Researcher: The target is a GNAT family acetyltransferase from Enterobacter: MTLRIRQATGADSTLLSELGYRIYPAHFQHLWVSDAEMKDFLDGEYALSVLEQSLKENAVSWYVAETDRPVGFMKVTWEALLPETDKKGVLLNKLYLDPAETGKNYGQMMFNSITDMARSGGKDYFWLEVLEQNAGAYRFLPEAGHALR

The starting minibinder is: MKIRIIKNKDGGRDRYIFVFIRDKDDSDRNSASEFLAAILRFLRERGLTEYPDPDFDIPLFLF

This is the structural model for those sequences.
Amino acid sequence: MTLRIRQATGADSTLLSELGYRIYPAHFQHLWVSDAEMKDFLDGEYALSVLEQSLKENAVSWYVAETDRPVGFMKVTWEALLPETDKKGVLLNKLYLDPAETGKNYGQMMFNSITDMARSGGKDYFWLEVLEQNAGAYRFLPEAGHALR
Amino acid sequence: MKIRIIKNKDGGRDRYIFVFIRDKDDSDRNSASEFLAAILRFLRERGLTEYPDPDFDIPLFLF
Repeated sequence: MTLRIRQATGADSTLLSELGYRIYPAHFQHLWVSDAEMKDFLDGEYALSVLEQSLKENAVSWYVAETDRPVGFMKVTWEALLPETDKKGVLLNKLYLDPAETGKNYGQMMFNSITDMARSGGKDYFWLEVLEQNAGAYRFLPEAGHALR
Repeated sequence: MKIRIIKNKDGGRDRYIFVFIRDKDDSDRNSASEFLAAILRFLRERGLTEYPDPDFDIPLFLF
């Protein structure tokens, strides 16, 4: 199947909510010590009302990655202030692929699509943030995952 | 292309900010792939990610 990346509109708010609530825990639930805290995070990022508002913001764009079905999504902030500087650049807020669709180079294609748009837009800075993993939380979460049947 | 890595503390966790800085002479033909590879290498070398798949699985914890 050929991957296509399209910009989301307000009509995609329900789709993005479904994708976020499904895909994010599939990657990261084992890194969270508290399921309740992860749910609060998910509500703050992927609740329908949050997405409806985010999709109206001019500085923010959402994208759906799809084949014959949606397989992932991205969020981009086009003029984001780099921390502790006076410089603005393209922030890649989110890039998430359905774990069932790995090994097909889709993540690289999704990443390239955003960096190509930033380059075509004449943007000098492209950035993203990554939180460290906690070693204690990491061990606890993988053991819980092995209990699945 | 230049790559800058900034380490911050935020909410009791270290946060790594990866910045791609475009050169005036940069044609950008493979810059995105090189940037992503550098991010993944940095994270793996330091045990900051468990994901071994370099073609997708950046654990981009929301910042």

Modeller: All structures and binding effects here are model predictions, so experiments might show otherwise.

Researcher: In binder strand 2, F18 touches target L128 and V130, and V19 touches target L82 and W127; loop residue S27 grazes target R119. Hypothetically, would F18L+V19W+S27Q make binding worse or better?

Modeller: Far worse, by prediction. No reliable pose emerges, so contacts cannot tell us which substitution is responsible.

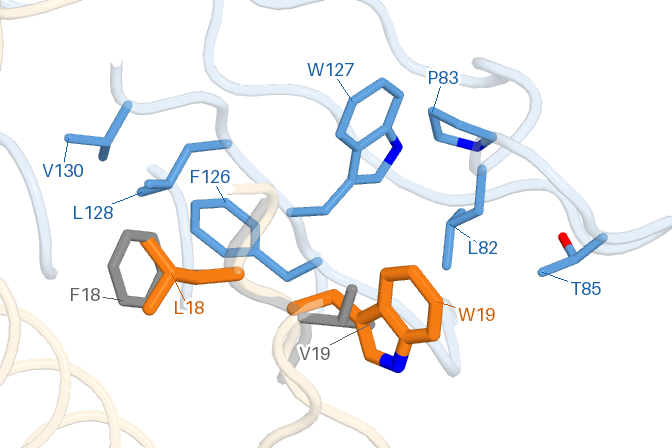
F18L+V19W near target L82, W127, L128 and V130, with old side chains gray, new ones orange and target residues blue. Dashes in these pictures mark polar contacts in a single prediction; the text follows the consensus of the predictions, so the two can differ.

Researcher: In the binder's tail loop, E50 hydrogen-bonds to target H30, F61 contacts target Y24, F28, L31 and L131, and F63 brushes target N93 and E129. Is E50S+F61A+F63D predicted to bind better?

Modeller: No, predicted worse. The pose shifts, S50 has no steady partner, and A61 and D63 only skim target N93 and E45, respectively. Lost tail contacts may collectively explain it.

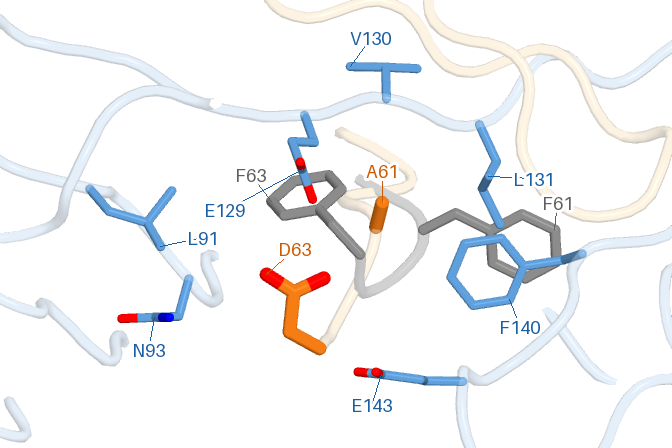
F61A+F63D near target N93, E129 and L131.

Researcher: I'm tempted to drop E50A, which changes only the partner of target H30. Would I miss a better binder?

Modeller: No, drop it; predicted binding declines. A50 loses contact, and binder F61 leaves target F28 and L131 as the pose shifts. That rearrangement may matter more than the hydrogen bond.

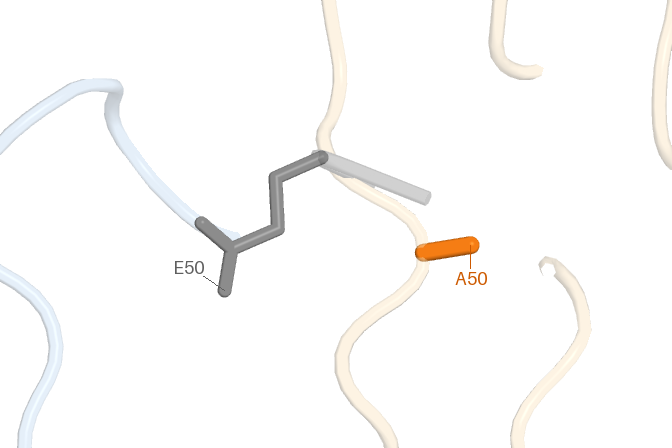
E50A, with the old binder laid onto the new pose and no target residue close enough to draw.

Researcher: L43, on the binder's helix, rests against target V130. Would L43R hypothetically weaken or strengthen binding?

Modeller: Weaken it, in the model. R43 still reaches V130, but the pose moves and binder E50 loses its bond to target H30. A charge probably suits this nonpolar spot poorly.

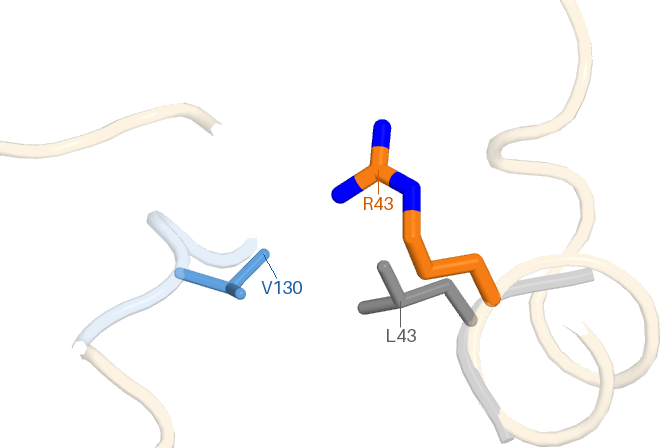
L43R beside target V130.

Researcher: Along the binder's tail, L48 touches target E132, F56 touches target G107, and L60 grazes a patch including target V130. Is L48P+F56L+L60W predicted to be the better candidate?

Modeller: No, predicted worse. In a shifted pose, P48 meets target N134, W60 meets V130, and L56 just brushes target G103. Binder F61 loses target L131, so disturbed tail packing may contribute.

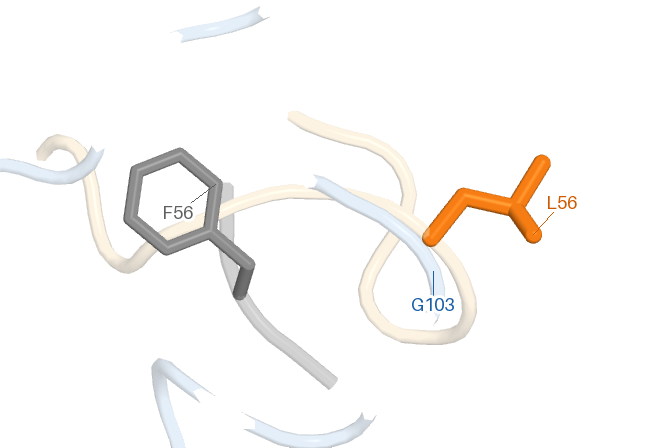
F56L near target G103, with the old binder laid onto the new pose.

Researcher: Binder strand residue I17 contacts target P83, W127 and E129, F20 pairs with target F126, and tail residue L62 touches target K94. Would dropping I17F+F20V+L62I mean missing a better binder?

Modeller: No, drop it; predicted binding falls sharply. Without a trustworthy pose, the cause remains unresolved.

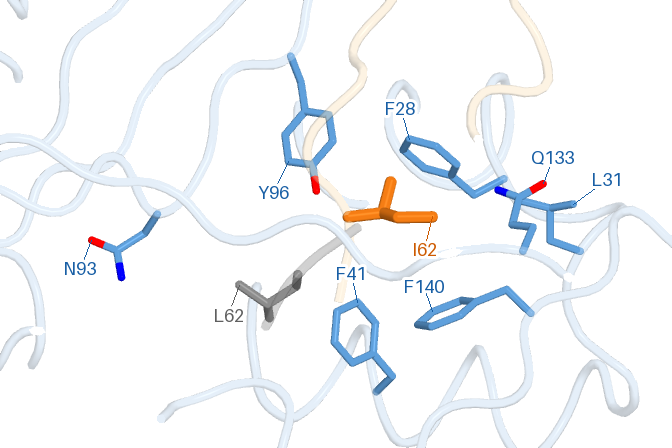
L62I near target F28, N93 and Y96.

Researcher: Binder helix residue A32 sits against target N112 and T115. Hypothetically, would A32G make binding worse or better?

Modeller: Better, by prediction, so this becomes the reference. G32 makes only glancing contact, while binder S33 gains hydrogen bonding to target N112 and binder F35 reaches target L128. Removing the methyl probably lets the helices settle closer.

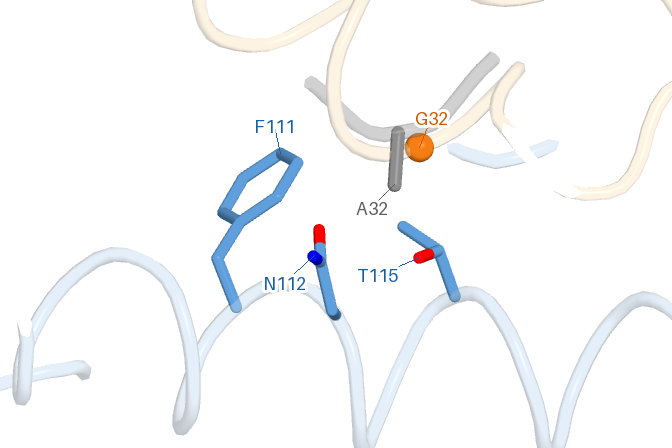
A32G beside target F111, N112 and T115.

Researcher: Binder F20 meets target F126 through both ring and backbone. Is F20G predicted to bind better?

Modeller: No, predicted comparable, so the reference stands. G20 keeps the backbone hydrogen bond, suggesting that strand pairing matters more here than the ring.

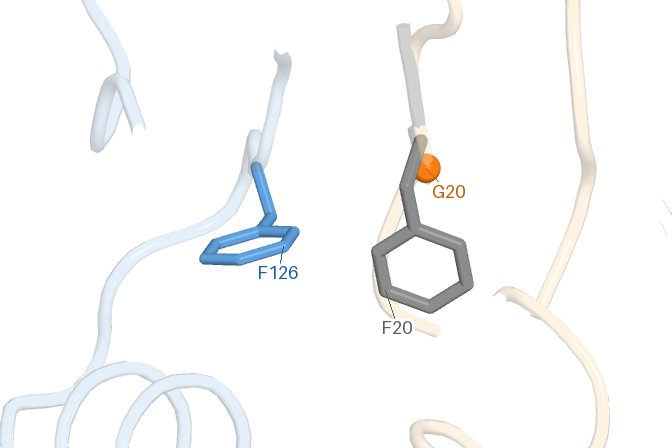
F20G beside target F126.

Researcher: Binder tail residue I58 has no steady target contact. Would I miss an improvement by dropping I58V?

Modeller: No, modelled binding is about the same. V58 also lacks a lasting partner, which probably explains it.

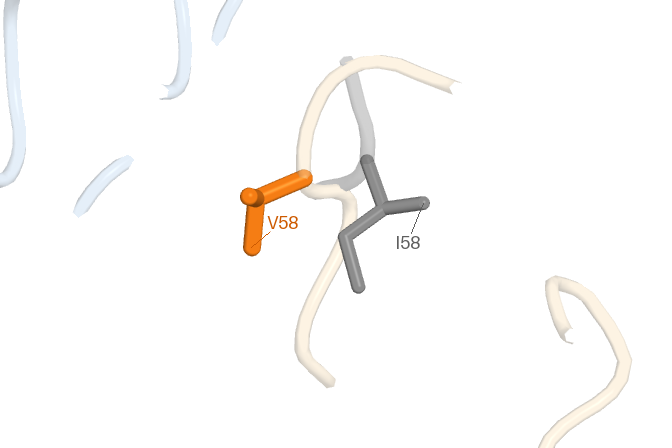
I58V, with no target residue close enough to draw.

Researcher: Binder F61 now touches target F28, L31, L131 and Q133, with a backbone bond to L131. Would F61N hypothetically bind worse or better?

Modeller: Neither, by prediction. N61 keeps that bond and some packing, and hydrogen-bonds to target Y24 and Y138. These polar contacts may offset the lost ring.

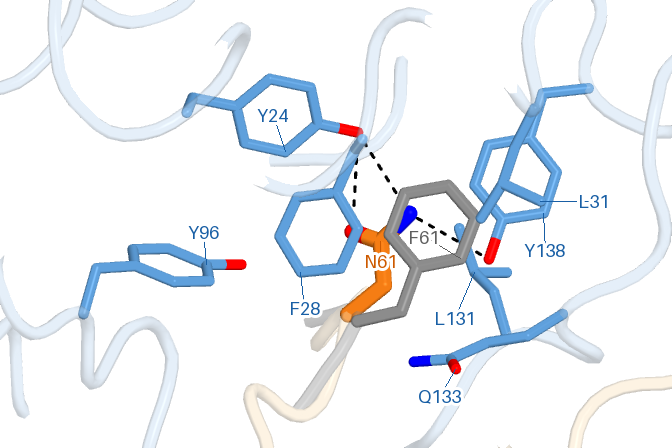
F61N among target Y24, F28, L131 and Y138.

Researcher: Binder strand residue R15 salt-bridges target E129 and touches target L131; helix residue L36 meets target Q108 and F111; E50 contacts target H30 and Q133. Is R15K+L36Y+E50L predicted to beat the reference?

Modeller: No, predicted worse. K15 keeps the bridge but loses L131, Y36 keeps its partners, and L50 moves to target V130. The pose shifts, but no single substitution can be blamed.

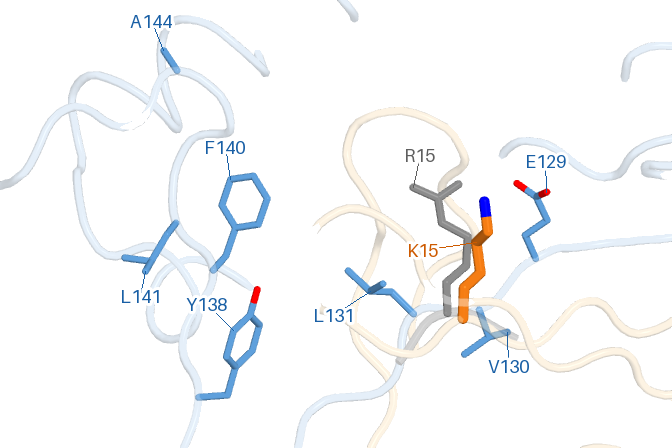
R15K near target E129 and L131.

Researcher: N8, in binder strand 1, has no lasting target contact. I'm tempted to drop N8S. Would I lose a better binder?

Modeller: No, it is expected to bind about the same. S8 likewise finds no steady partner, so probably contributes little.

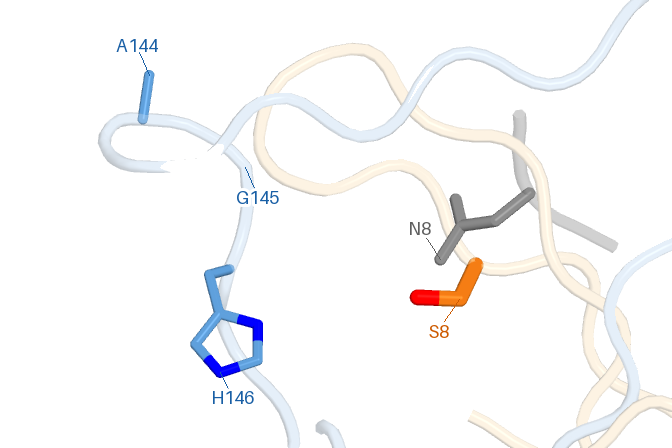
N8S with target A144, G145 and H146.

Researcher: With binder E50 contacting target H30 and Q133, would E50K hypothetically hurt or help?

Modeller: Neither, in the predictions, although K50 loses those contacts. The H30 bond seems dispensable in this reference. Unlike with E50A, the pose holds, which may explain the difference.

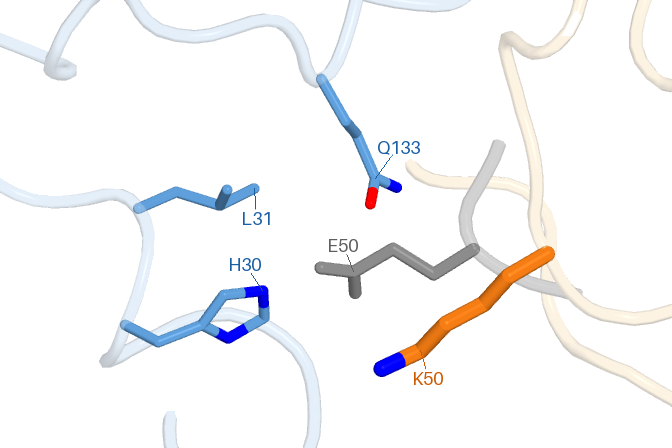
E50K near target H30, L31 and Q133.

Researcher: Binder F20 pairs with target F126, loop residue R22 bonds to the backbones of target R119 and D124, and helix residue S33 bonds to target Q108 and N112. Is F20G+R22F+S33E predicted to bind better?

Modeller: Yes, predicted better, and it becomes the reference. G20 stays paired, F22 lies against target A118, R119, D124 and F126, and E33 touches Q108 while keeping a backbone bond to N112. The new ring may use space vacated at position 20, though its effect is not isolated.

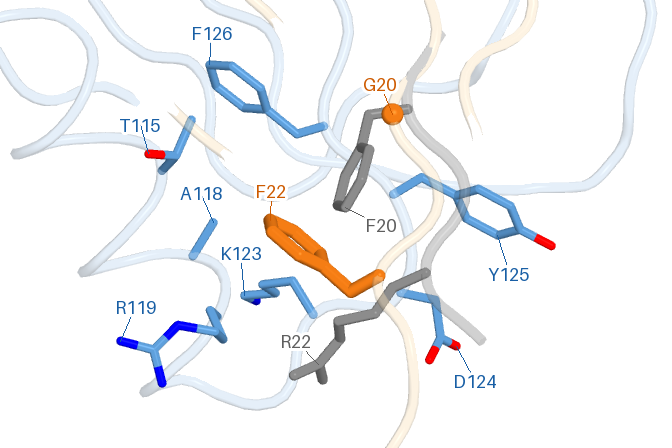
F20G+R22F near target A118, R119, D124 and F126.

Researcher: Binder E33 contacts target Q108 and N112; in the tail, Y51 bonds to target H27 and F56 touches target L95, G107 and Q108. Would dropping E33K+Y51W+F56Y forfeit a better candidate?

Modeller: No, predicted binding is similar despite a shifted pose. W51 loses contact and Y56 moves to target T102. K33 retains its contacts, suggesting that charge matters little there.

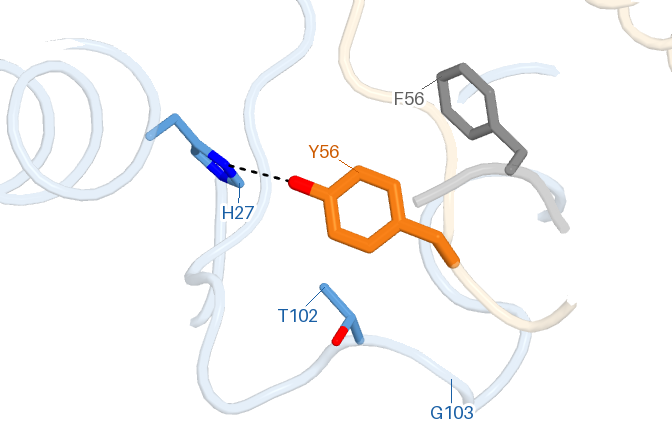
F56Y near target H27, T102 and G103, with the old binder laid onto the new pose.

Researcher: Binder tail residue P59 leans on target H27 and F28. Hypothetically, is P59L worse or better?

Modeller: Neither, as modelled. L59 keeps only H27, while binder D55 gains bonds to the backbones of target G103 and N105. Gains and losses may cancel.

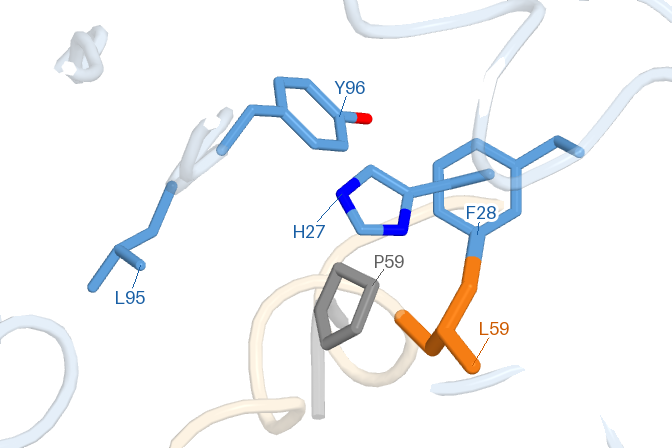
P59L near target H27, F28 and Y96.

Researcher: Binder G32 hydrogen-bonds through its backbone to target Q108. Is G32V predicted to be the better binder?

Modeller: No, predicted worse. V32 presses against target T115, and binder E33 loses its backbone bond to target N112. As with alanine, extra bulk probably holds the helices apart.

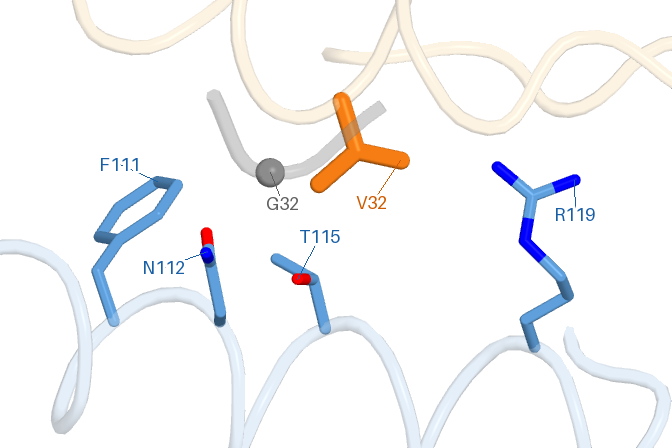
G32V beside target F111, N112 and T115.

Researcher: Binder N8 now grazes target P83, strand residue D14 pairs with like-charged target E132, and helix residue S31 has no steady partner. I'm tempted to drop N8R+D14T+S31E. Would I miss a better binder?

Modeller: Yes, keep it; it is predicted to bind better. T14 stays paired and adds a hydrogen bond to E132, E31 salt-bridges target R119, and R8 only brushes target P83 and E84. Relieved repulsion and the new bridge are plausible causes, though neither is isolated.

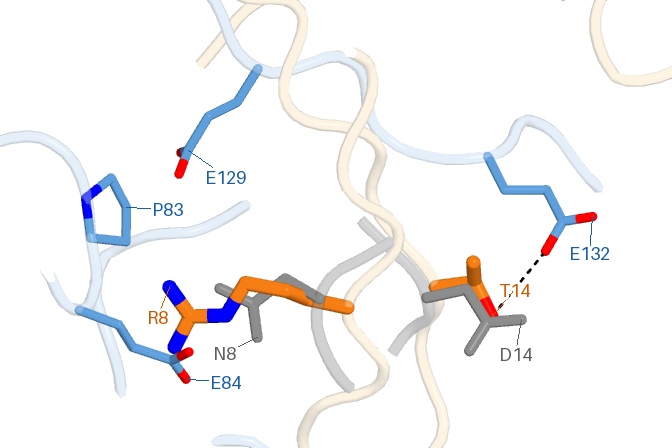
N8R+D14T near target P83, E84 and E132.

Researcher: Which candidate is best overall?

Modeller: That one, carrying N8R+D14T+F20G+R22F+S31E+A32G+S33E. It is predicted to bind far better than the start, with a confidently modelled interface: MKIRIIKRKDGGRTRYIFVGIFDKDDSDRNEGEEFLAAILRFLRERGLTEYPDPDFDIPLFLF

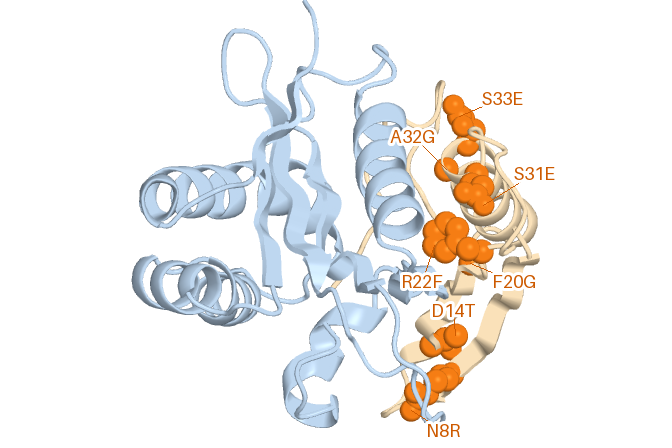
The final complex, with the target pale blue, the binder pale orange and side chains that differ from the start as orange spheres.

Researcher: What does this target want from a binder?

Modeller: The predictions favor backbone pairing between binder positions 14 to 22 and target D124 to E132. Binder I17, F18 and V19 supply hydrophobic contacts and R15 complements target E129, while position 20 needs only its backbone. Within combined substitutions, they favor neutral threonine at 14, an aromatic ring at 22 and an acid at 31 facing target R119.

On the binder's helix, they favor glycine at 32, with nonpolar F35, L36, I39 and L43 covering target F111, F126, L128 and V130. The tail tolerates more variation, and position 61 can engage the target's aromatic patch with either a ring or an amide. They disfavor bulk at 32, arginine at 43 and most substitutions that shift the pose. The largest predicted losses come from combinations that alter the strand's hydrophobic middle.